# Substitutions in a nanobody directed at a DUF3223 protein

The target was a DUF3223 domain-containing protein from Roseobacteraceae.

Target sequence: MARAQPVNIGGIDFPKKSAALAHFRGILYRFEFEERISGADEEFLNAAIERHPDYLAKTGVGIEHFFVGRGDFGTRCFWIRRIDGTEVRFSFKSCV

Starting nanobody, numbered sequentially along the chain: DVQLQESGGGSVQAGGSLTLSCTASGLVSSISTMGWYRQAPGKERELIATISSGGILEYKDSVQGRFIITRDNTGDNTKSTVTLQMNRLKPEDTAVYYCNTLDKYTQVRTWGQGTRVTVSS

Structure prediction before any mutation:
């Protein structure tokens, strides 16, 4: 049987990965397309991105802010605006 | 790197047509998606239309049936061109229109400088 794999992200203890994924989805649907993510959600994503296998490539020269943008087929996706003005999207599933 | 060159903007009366063009040059072989966004004063950029390298289309609901996006990758693989044919234009279509590309490997988005479209009533 599959065991629950607890995870701590951004100081939040999730009893299993599906709870963490639901938290990311909650953030993702709280904002409109192209809207900047701020406050506690921004703090959470700053911690979460460090878990991404491509963290250094995604961060680049530094993160200015996170925002919600388009994913494939019009879905919602997290994006980074870097301090040099470039933008890149990433999968939150890769952060769990 | 990808460089974008936009053209085709201008002023037109309501009901008129305009065609926007955007040519990507440089490292174009890795572009997965090309498209058009627009930004009206005081608003965020919004998607208008995109087309993938495989021909998958997406349109904003309010432009469906009026706007047509096409992409030409034929011939020379050093350039890729996307066009937006805008028909039955309305005053609410007034905005700066931005071409963009998405790199399929890096997932980095690149924007053009924008072209102004003004639709007068």
């Amino acid at each position: 049987m599959a065991r629950a794999q607890p995870v701590n992200i951004g100081g939040i203890d999730f009893p299993k990965k599906s709870a963490a994924l639901a938290h990311f989805r909650g953030i993702l649907y709280r904002f409109e397309f192209e809207e900047r993510i701020s406050g506690a959600d921004e703090e959470f994503l700053n911690a979460a991105i460090e878990r991404h296998p491509d963290y250094l490539a995604k961060t680049g020269v530094g993160i200015e802010h996170f925002f919600v943008g388009r994913g494939d087929f019009g879905t919602r996706c997290f994006w980074i605006r870097r301090i040099d003005g470039t933008e890149v999207r990433f999968s939150f599933k890769s952060c769990v | 790197d990808v460089q974008l060159q936009e053209s085709g903007g201008g002023s037109v009366q309501a009901g008129g047509s305009l065609t926007l063009s955007c040519t990507a040059s440089g490292l174009v072989s890795s572009i997965s998606t090309m498209g058009w966004y627009r930004q009206a004063p005081g608003k965020e950029r919004e998607l208008i239309a995109t087309i993938s390298s495989g021909g998958i289309l997406e349109y904003k609901d309010s432009v469906q049936g009026r706007f047509i996006i096409t992409r030409d990758n034929t011939g020379d693989n050093t350039k890729s061109t996307v066009t937006l044919q805008m028909n039955r234009l309305k005053p609410e279509d007034t905005a700066v229109y931005y071409c963009n590309t998405l790199d399929k490997y890096t997932q980095v988005r690149t924007w053009g400088q924008g072209t102004r479209v003004t639709v007068s009533s």

Every structure described here, and every gain, loss or lack of change, is a computed estimate rather than a measurement.

## Leu102Asp

The Leu102Asp substitution in the nanobody's CDR3 was predicted to be neutral. Leucine had only grazed the target's Trp79 and Arg89. Aspartate formed a salt bridge with Arg89, but also lay near the like-charged target residue Asp72. Elsewhere, the binder's Gln107 traded a hydrogen bond to Arg89 for one to the target's Lys58, and binder Tyr37 settled against target Glu34. Attraction and repulsion may have roughly cancelled. The starting sequence remained the working design.

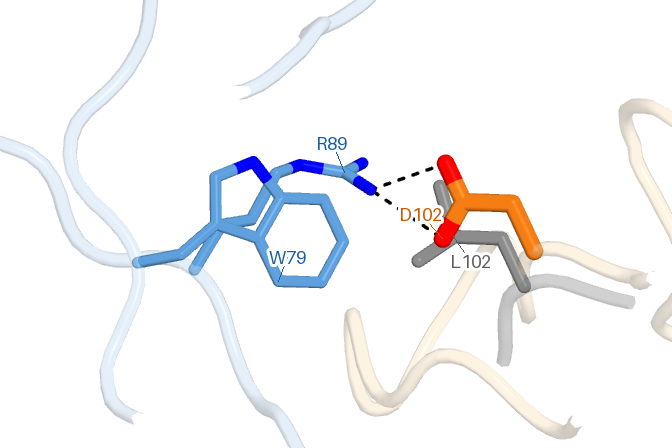
Leu102Asp with target Trp79 and Arg89, showing the old side chain in gray, the new one in orange and target residues in blue. The close-ups each come from a single predicted structure, whose polar contacts are dashed; a bond that most other predictions lack is treated as absent in the text.

## Arg109Ala

With Arg109Ala, also in CDR3, predicted binding was far weaker. The arginine had formed salt bridges with the target's Glu34 and Glu87 and rested against Trp79, while its backbone hydrogen-bonded to that of Glu87. The mutant could not be placed on the target with confidence. Alanine has neither the charge nor the reach for those side-chain interactions, which suggests that they anchored the complex. Arginine was retained.

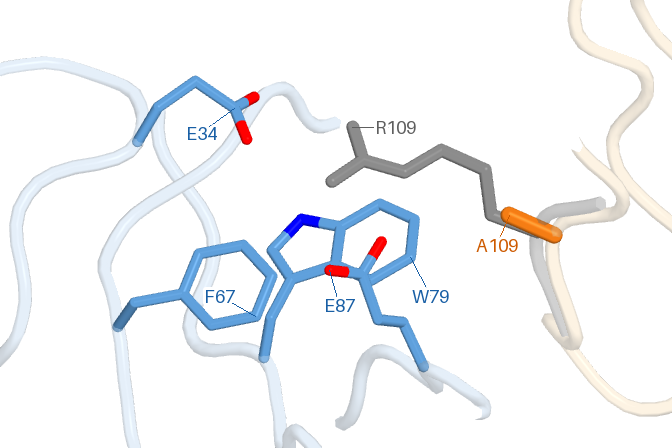
Arg109Ala laid onto the earlier design's pose, with target Glu34, Phe67, Trp79 and Glu87.

## Ile56Glu

The CDR2 mutant Ile56Glu came out ahead in the prediction. Isoleucine had leaned on the target's Phe73, whereas glutamate made no persistent contact. The new contacts lay elsewhere: binder Tyr37 met target Glu34, and binder Arg109 packed against target Glu87. Giving up a hydrophobic contact may have let the nanobody seat itself differently, but the local contacts did not explain the gain. This mutant became the working design.

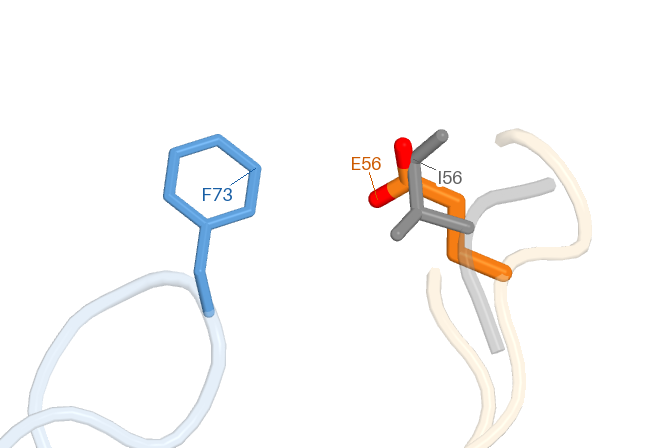
Ile56Glu with the target's Phe73.

## Leu102Trp

Leu102Trp was predicted to be strongly deleterious. The indole packed against the target's Arg89, which leucine had merely brushed along with Trp79. However, the binder's Leu47 and Glu58 lost their packing contact and salt bridge, respectively, with target Arg70, and binder Tyr37 parted from target Glu34. The bulky ring probably made room for itself by displacing other parts of the interface. The substitution was discarded.

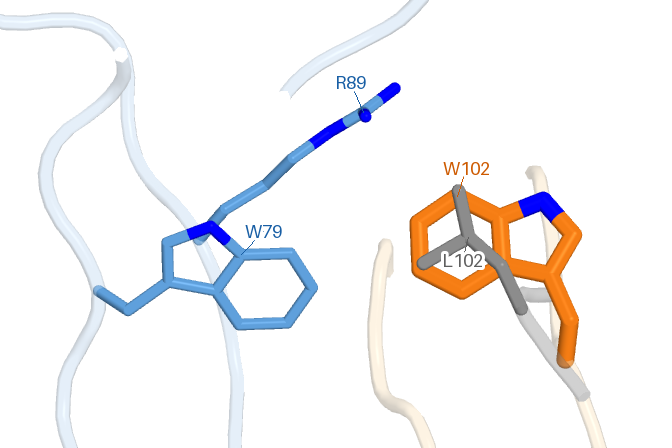
Leu102Trp with target Trp79 and Arg89.

## Arg109Asn

Predicted affinity fell steeply with Arg109Asn, and no reliable binding geometry emerged. Asparagine can donate hydrogen bonds, but it is short and uncharged. It presumably could not reproduce arginine's salt bridges to the target's Glu34 and Glu87 or its packing against Trp79. Polarity alone appeared insufficient, and the working design kept arginine.

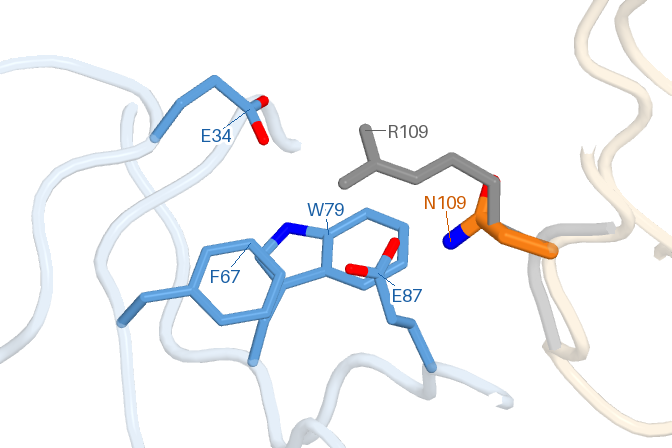
Arg109Asn superimposed on the earlier design's pose, with target Glu34, Phe67, Trp79 and Glu87.

## Gly54Ser

Gly54Ser, in CDR2, left predicted binding essentially unchanged. Neither residue engaged the target consistently. The loop seemed to tolerate a small polar side chain here without having a partner to offer it, and glycine stayed.

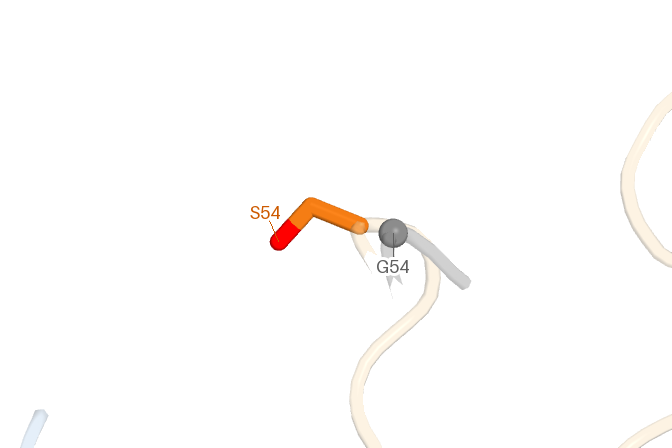
Gly54Ser, with no target residue near enough to be drawn.

## Gln107Glu

The Gln107Glu substitution in CDR3 was predicted to be beneficial. Glutamine had packed against the target's Arg89 and hydrogen-bonded to it, with the two backbones also paired. Glutamate preserved the packing and backbone pairing while forming salt bridges with Arg89 and the target's Lys58. Because the two side chains are nearly identical in shape, the gain most likely came from placing a negative charge beside these basic residues. Glu107 joined Glu56 in the working design.

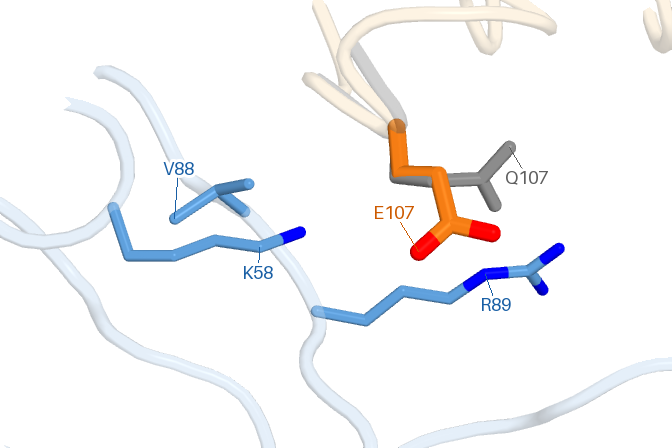
Gln107Glu with target Lys58, Val88 and Arg89.

## Thr106Val

At the adjacent CDR3 position, Thr106Val came out level in the prediction. Both of these similarly sized, branched side chains made only glancing contact with the target's Lys58 and Val88. Exchanging a hydroxyl for a methyl apparently mattered little at the margin of the interface, and threonine was kept.

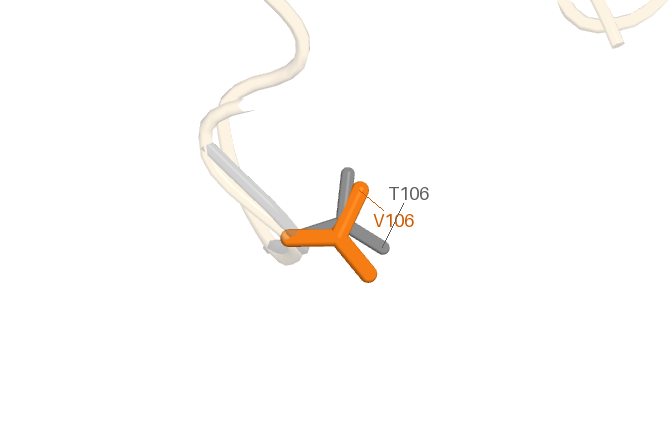
Thr106Val, with no target residue within drawing range.

## Leu102His

Leu102His came out far behind in the prediction. Although leucine's contacts with the target's Trp79 and Arg89 had been marginal, the histidine mutant had no dependable placement on the target. Together with the tryptophan and aspartate results, this suggested a site that accepted compact, open-chain side chains but not rigid rings. A residue that contributes little can still occupy a restricted space. Leucine remained.

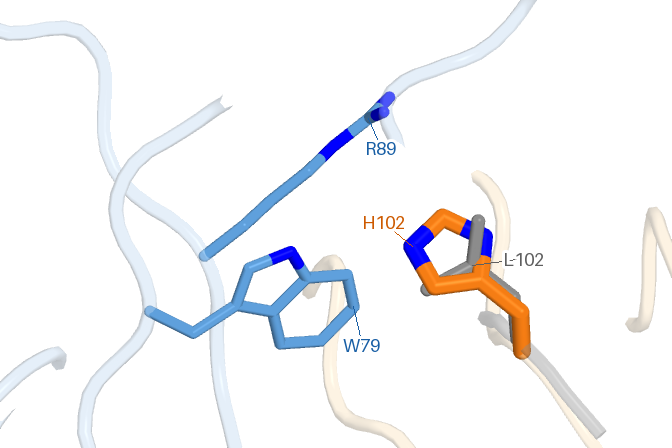
Leu102His with target Trp79 and Arg89.

## Glu56Gln

Predicted affinity was about the same after Glu56Gln. In this comparison, both glutamate and glutamine just skimmed the target's Phe73. The earlier benefit at this CDR2 position therefore seemed not to require a negative charge, and may have come from replacing isoleucine with a flexible polar residue. The working design retained glutamate.

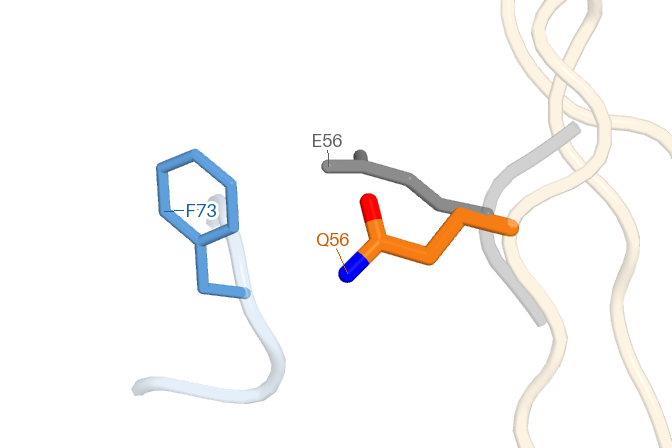
Glu56Gln with the target's Phe73.

## Val108Met

Predicted binding was stronger with Val108Met in CDR3. Valine had packed against the target's Val88, and the longer methionine kept that contact while also reaching Thr86 on the same strand. The gain came despite the loss of the salt bridge between binder Glu107 and target Lys58, and of packing between binder Trp111 and target Glu87. A flexible, nonpolar chain probably covered this surface more fully. Met108 was carried forward alongside Glu56 and Glu107.

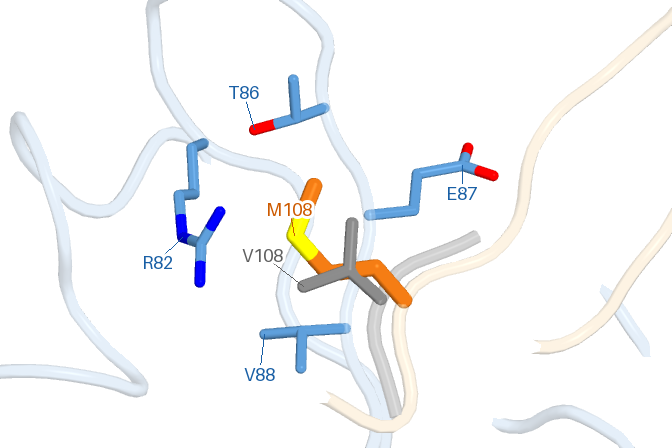
Val108Met with target Arg82, Thr86, Glu87 and Val88.

## Glu107Arg

The charge reversal Glu107Arg was predicted to be severely deleterious, and the complex could no longer be modelled with confidence. Glutamate had held the target's Arg89 through a salt bridge, packing and backbone pairing. Arginine would remove the salt bridge and bring a positive charge toward target Arg89 and Lys58, so repulsion probably compounded the loss. The mutant was set aside.

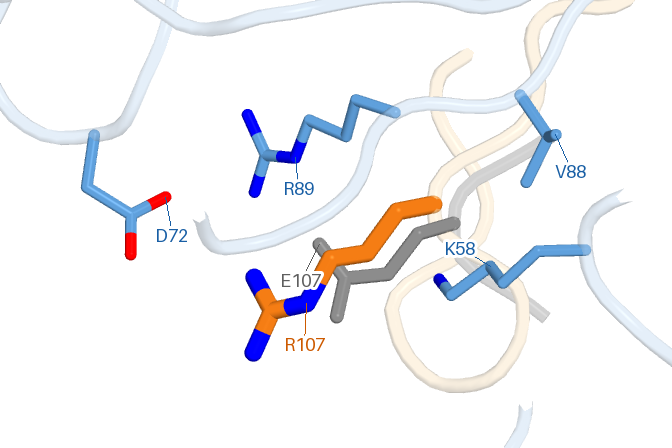
Glu107Arg overlaid on the earlier design's pose, with target Lys58, Asp72, Val88 and Arg89.

## Met108Tyr

With Met108Tyr, predicted affinity was much lower. Tyrosine kept the contact with the target's Val88 and lost that with Thr86, instead packing against and hydrogen-bonding to target Arg82. The binder's Glu107 also regained its salt bridge to target Lys58. These plausible-looking contacts did not account for so large a drop. One possibility is that the rigid ring fitted the strand surface less well than either valine or methionine. Methionine was retained.

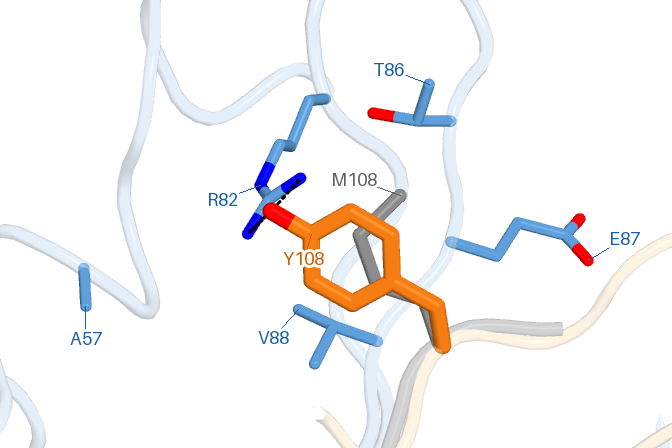
Met108Tyr with target Arg82, Thr86, Glu87 and Val88.

## Glu107Asn

The Glu107Asn mutant came out behind in the prediction. Asparagine maintained backbone pairing and packing with the target's Arg89, but offered a neutral hydrogen bond in place of the salt bridge. New packing between binder Leu102 and Arg89 did not compensate. Since asparagine is both shorter than glutamate and uncharged, either difference could have contributed. The substitution was not adopted.

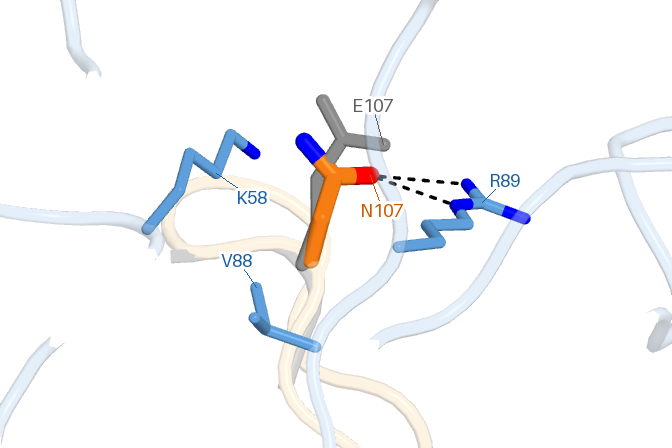
Glu107Asn with target Lys58, Val88 and Arg89.

## Glu107Met

Glu107Met made predicted binding much weaker and left the nanobody's position on the target uncertain. Methionine has roughly the reach of glutamate, but cannot replace its salt bridge to the target's Arg89 or offer a good hydrogen bond instead. The residue that suited position 108 thus failed next door, probably because its partner here was charged. Glutamate stayed in place.

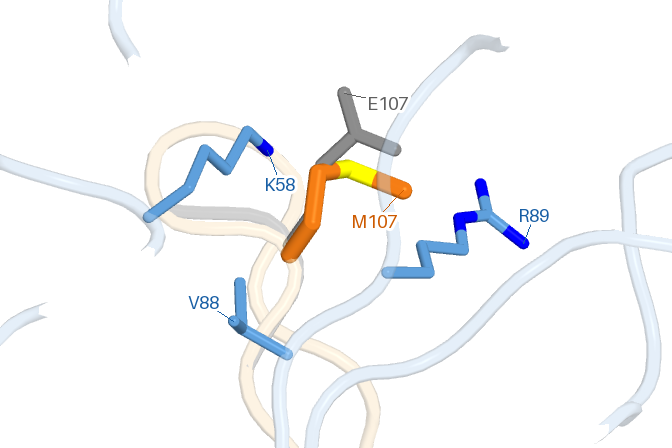
Glu107Met laid onto the earlier design's pose, with target Lys58, Val88 and Arg89.

## Arg109Trp

A large drop in predicted affinity followed Arg109Trp, for which no convincing docked arrangement was found. In the working design, arginine lay against the target's Phe67 and Trp79 while bridging Glu34 and Glu87. Tryptophan might seem suited to the aromatic neighbors, but it cannot pair with the acids. With alanine and asparagine also faring badly, the site appeared to need a long, positively charged side chain. Arginine was kept.

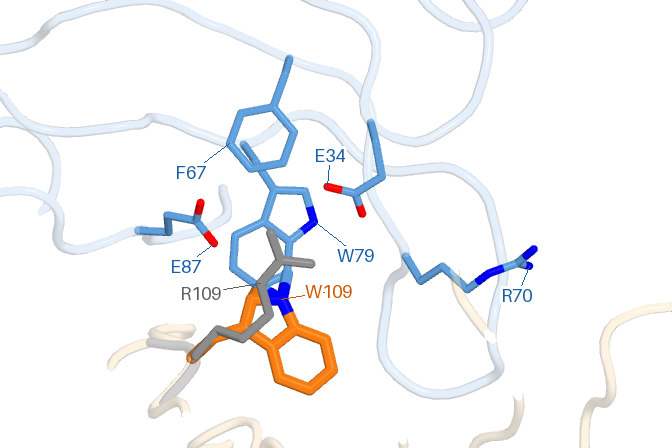
Arg109Trp with target Glu34, Phe67, Arg70, Trp79 and Glu87.

## Glu107Gln

The reversion Glu107Gln was predicted to be deleterious. Glutamine preserved backbone pairing and packing with the target's Arg89, but a hydrogen bond replaced the salt bridge. Added packing of binder Leu102 on Arg89, and of binder Glu56 on target Phe73, did not make up the difference. With side-chain length unchanged, the result pointed to charge as glutamate's advantage, even without the bridge to target Lys58. The working design was unaltered.

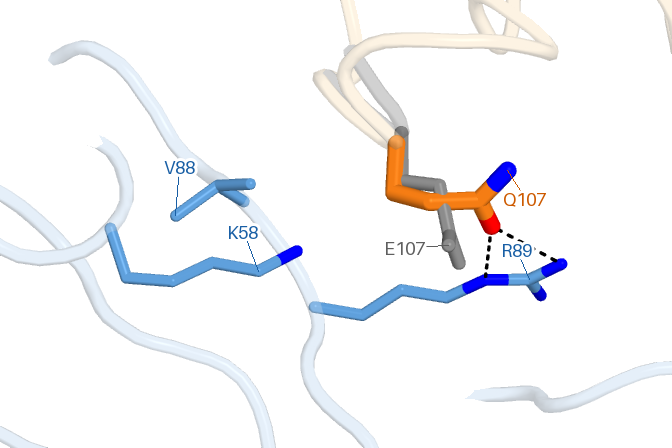
Glu107Gln with target Lys58, Val88 and Arg89.

## Ile31Phe

In CDR1, Ile31Phe gave lower predicted affinity. Neither side chain made lasting contact with the target, and the only change noted was a restored salt bridge between binder Glu107 and target Lys58. The contacts did not explain the decline, though the larger ring may have disturbed the loop itself. Isoleucine was retained.

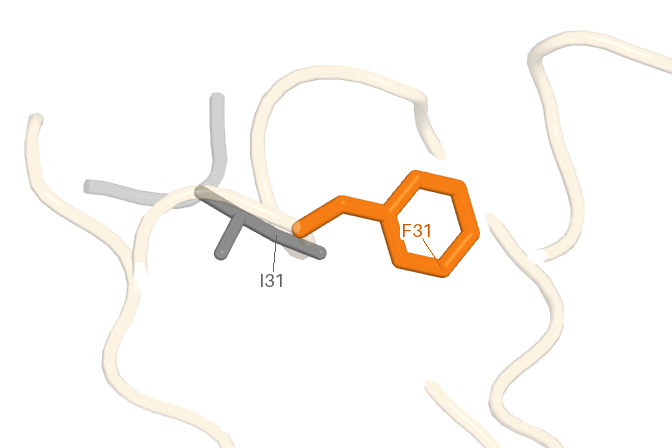
Ile31Phe, with no target residue close enough to appear.

## The resulting design

The best design overall was Ile56Glu/Gln107Glu/Val108Met. It came out far ahead of the starting nanobody in the prediction, with a modelled interface of moderate confidence.

Final sequence: DVQLQESGGGSVQAGGSLTLSCTASGLVSSISTMGWYRQAPGKERELIATISSGGELEYKDSVQGRFIITRDNTGDNTKSTVTLQMNRLKPEDTAVYYCNTLDKYTEMRTWGQGTRVTVSS

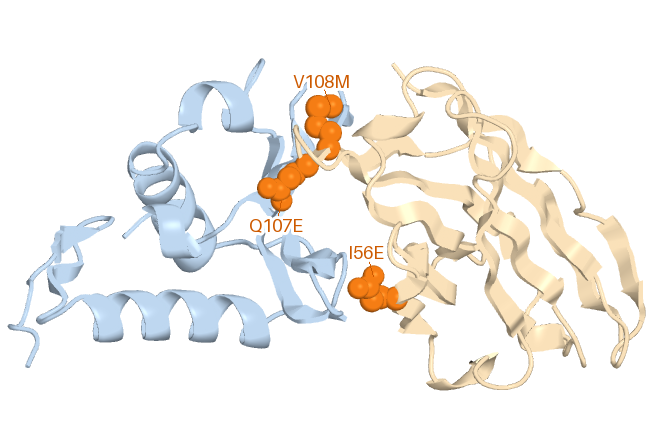
The whole final complex, with the target in pale blue, the binder in pale orange and side chains that differ from the start as orange spheres.

## What the predictions favor at this target

The predictions favor a binder whose CDR3 residues 107 to 109 lie along the target strand from Thr86 to Arg89, paired through the backbone and presenting acidic, nonpolar and basic side chains in turn. Position 107 prefers glutamate, opposite target Arg89; neutral amides are less favorable, and methionine or arginine much less so. The additional bridge to target Lys58 appears dispensable. Position 108 prefers flexible methionine over valine for covering target Thr86 and Val88. Position 109 calls for arginine, which reaches the target's Glu34 and Glu87 while resting on Phe67 and Trp79.

Supporting contacts come from binder Leu47 and Glu58, against target Arg70, and from binder Trp111, hydrogen-bonded to target Glu87. These binder positions were not varied, so their preferences are unknown. Binder position 56 favors glutamate or glutamine over isoleucine, while positions 54 and 106 tolerate the small changes tried.

The predictions argue against losing the complementary charges at binder positions 107 and 109, and against placing the tested aromatic rings at positions 31, 102 or 108, even where a ring makes a new contact of its own.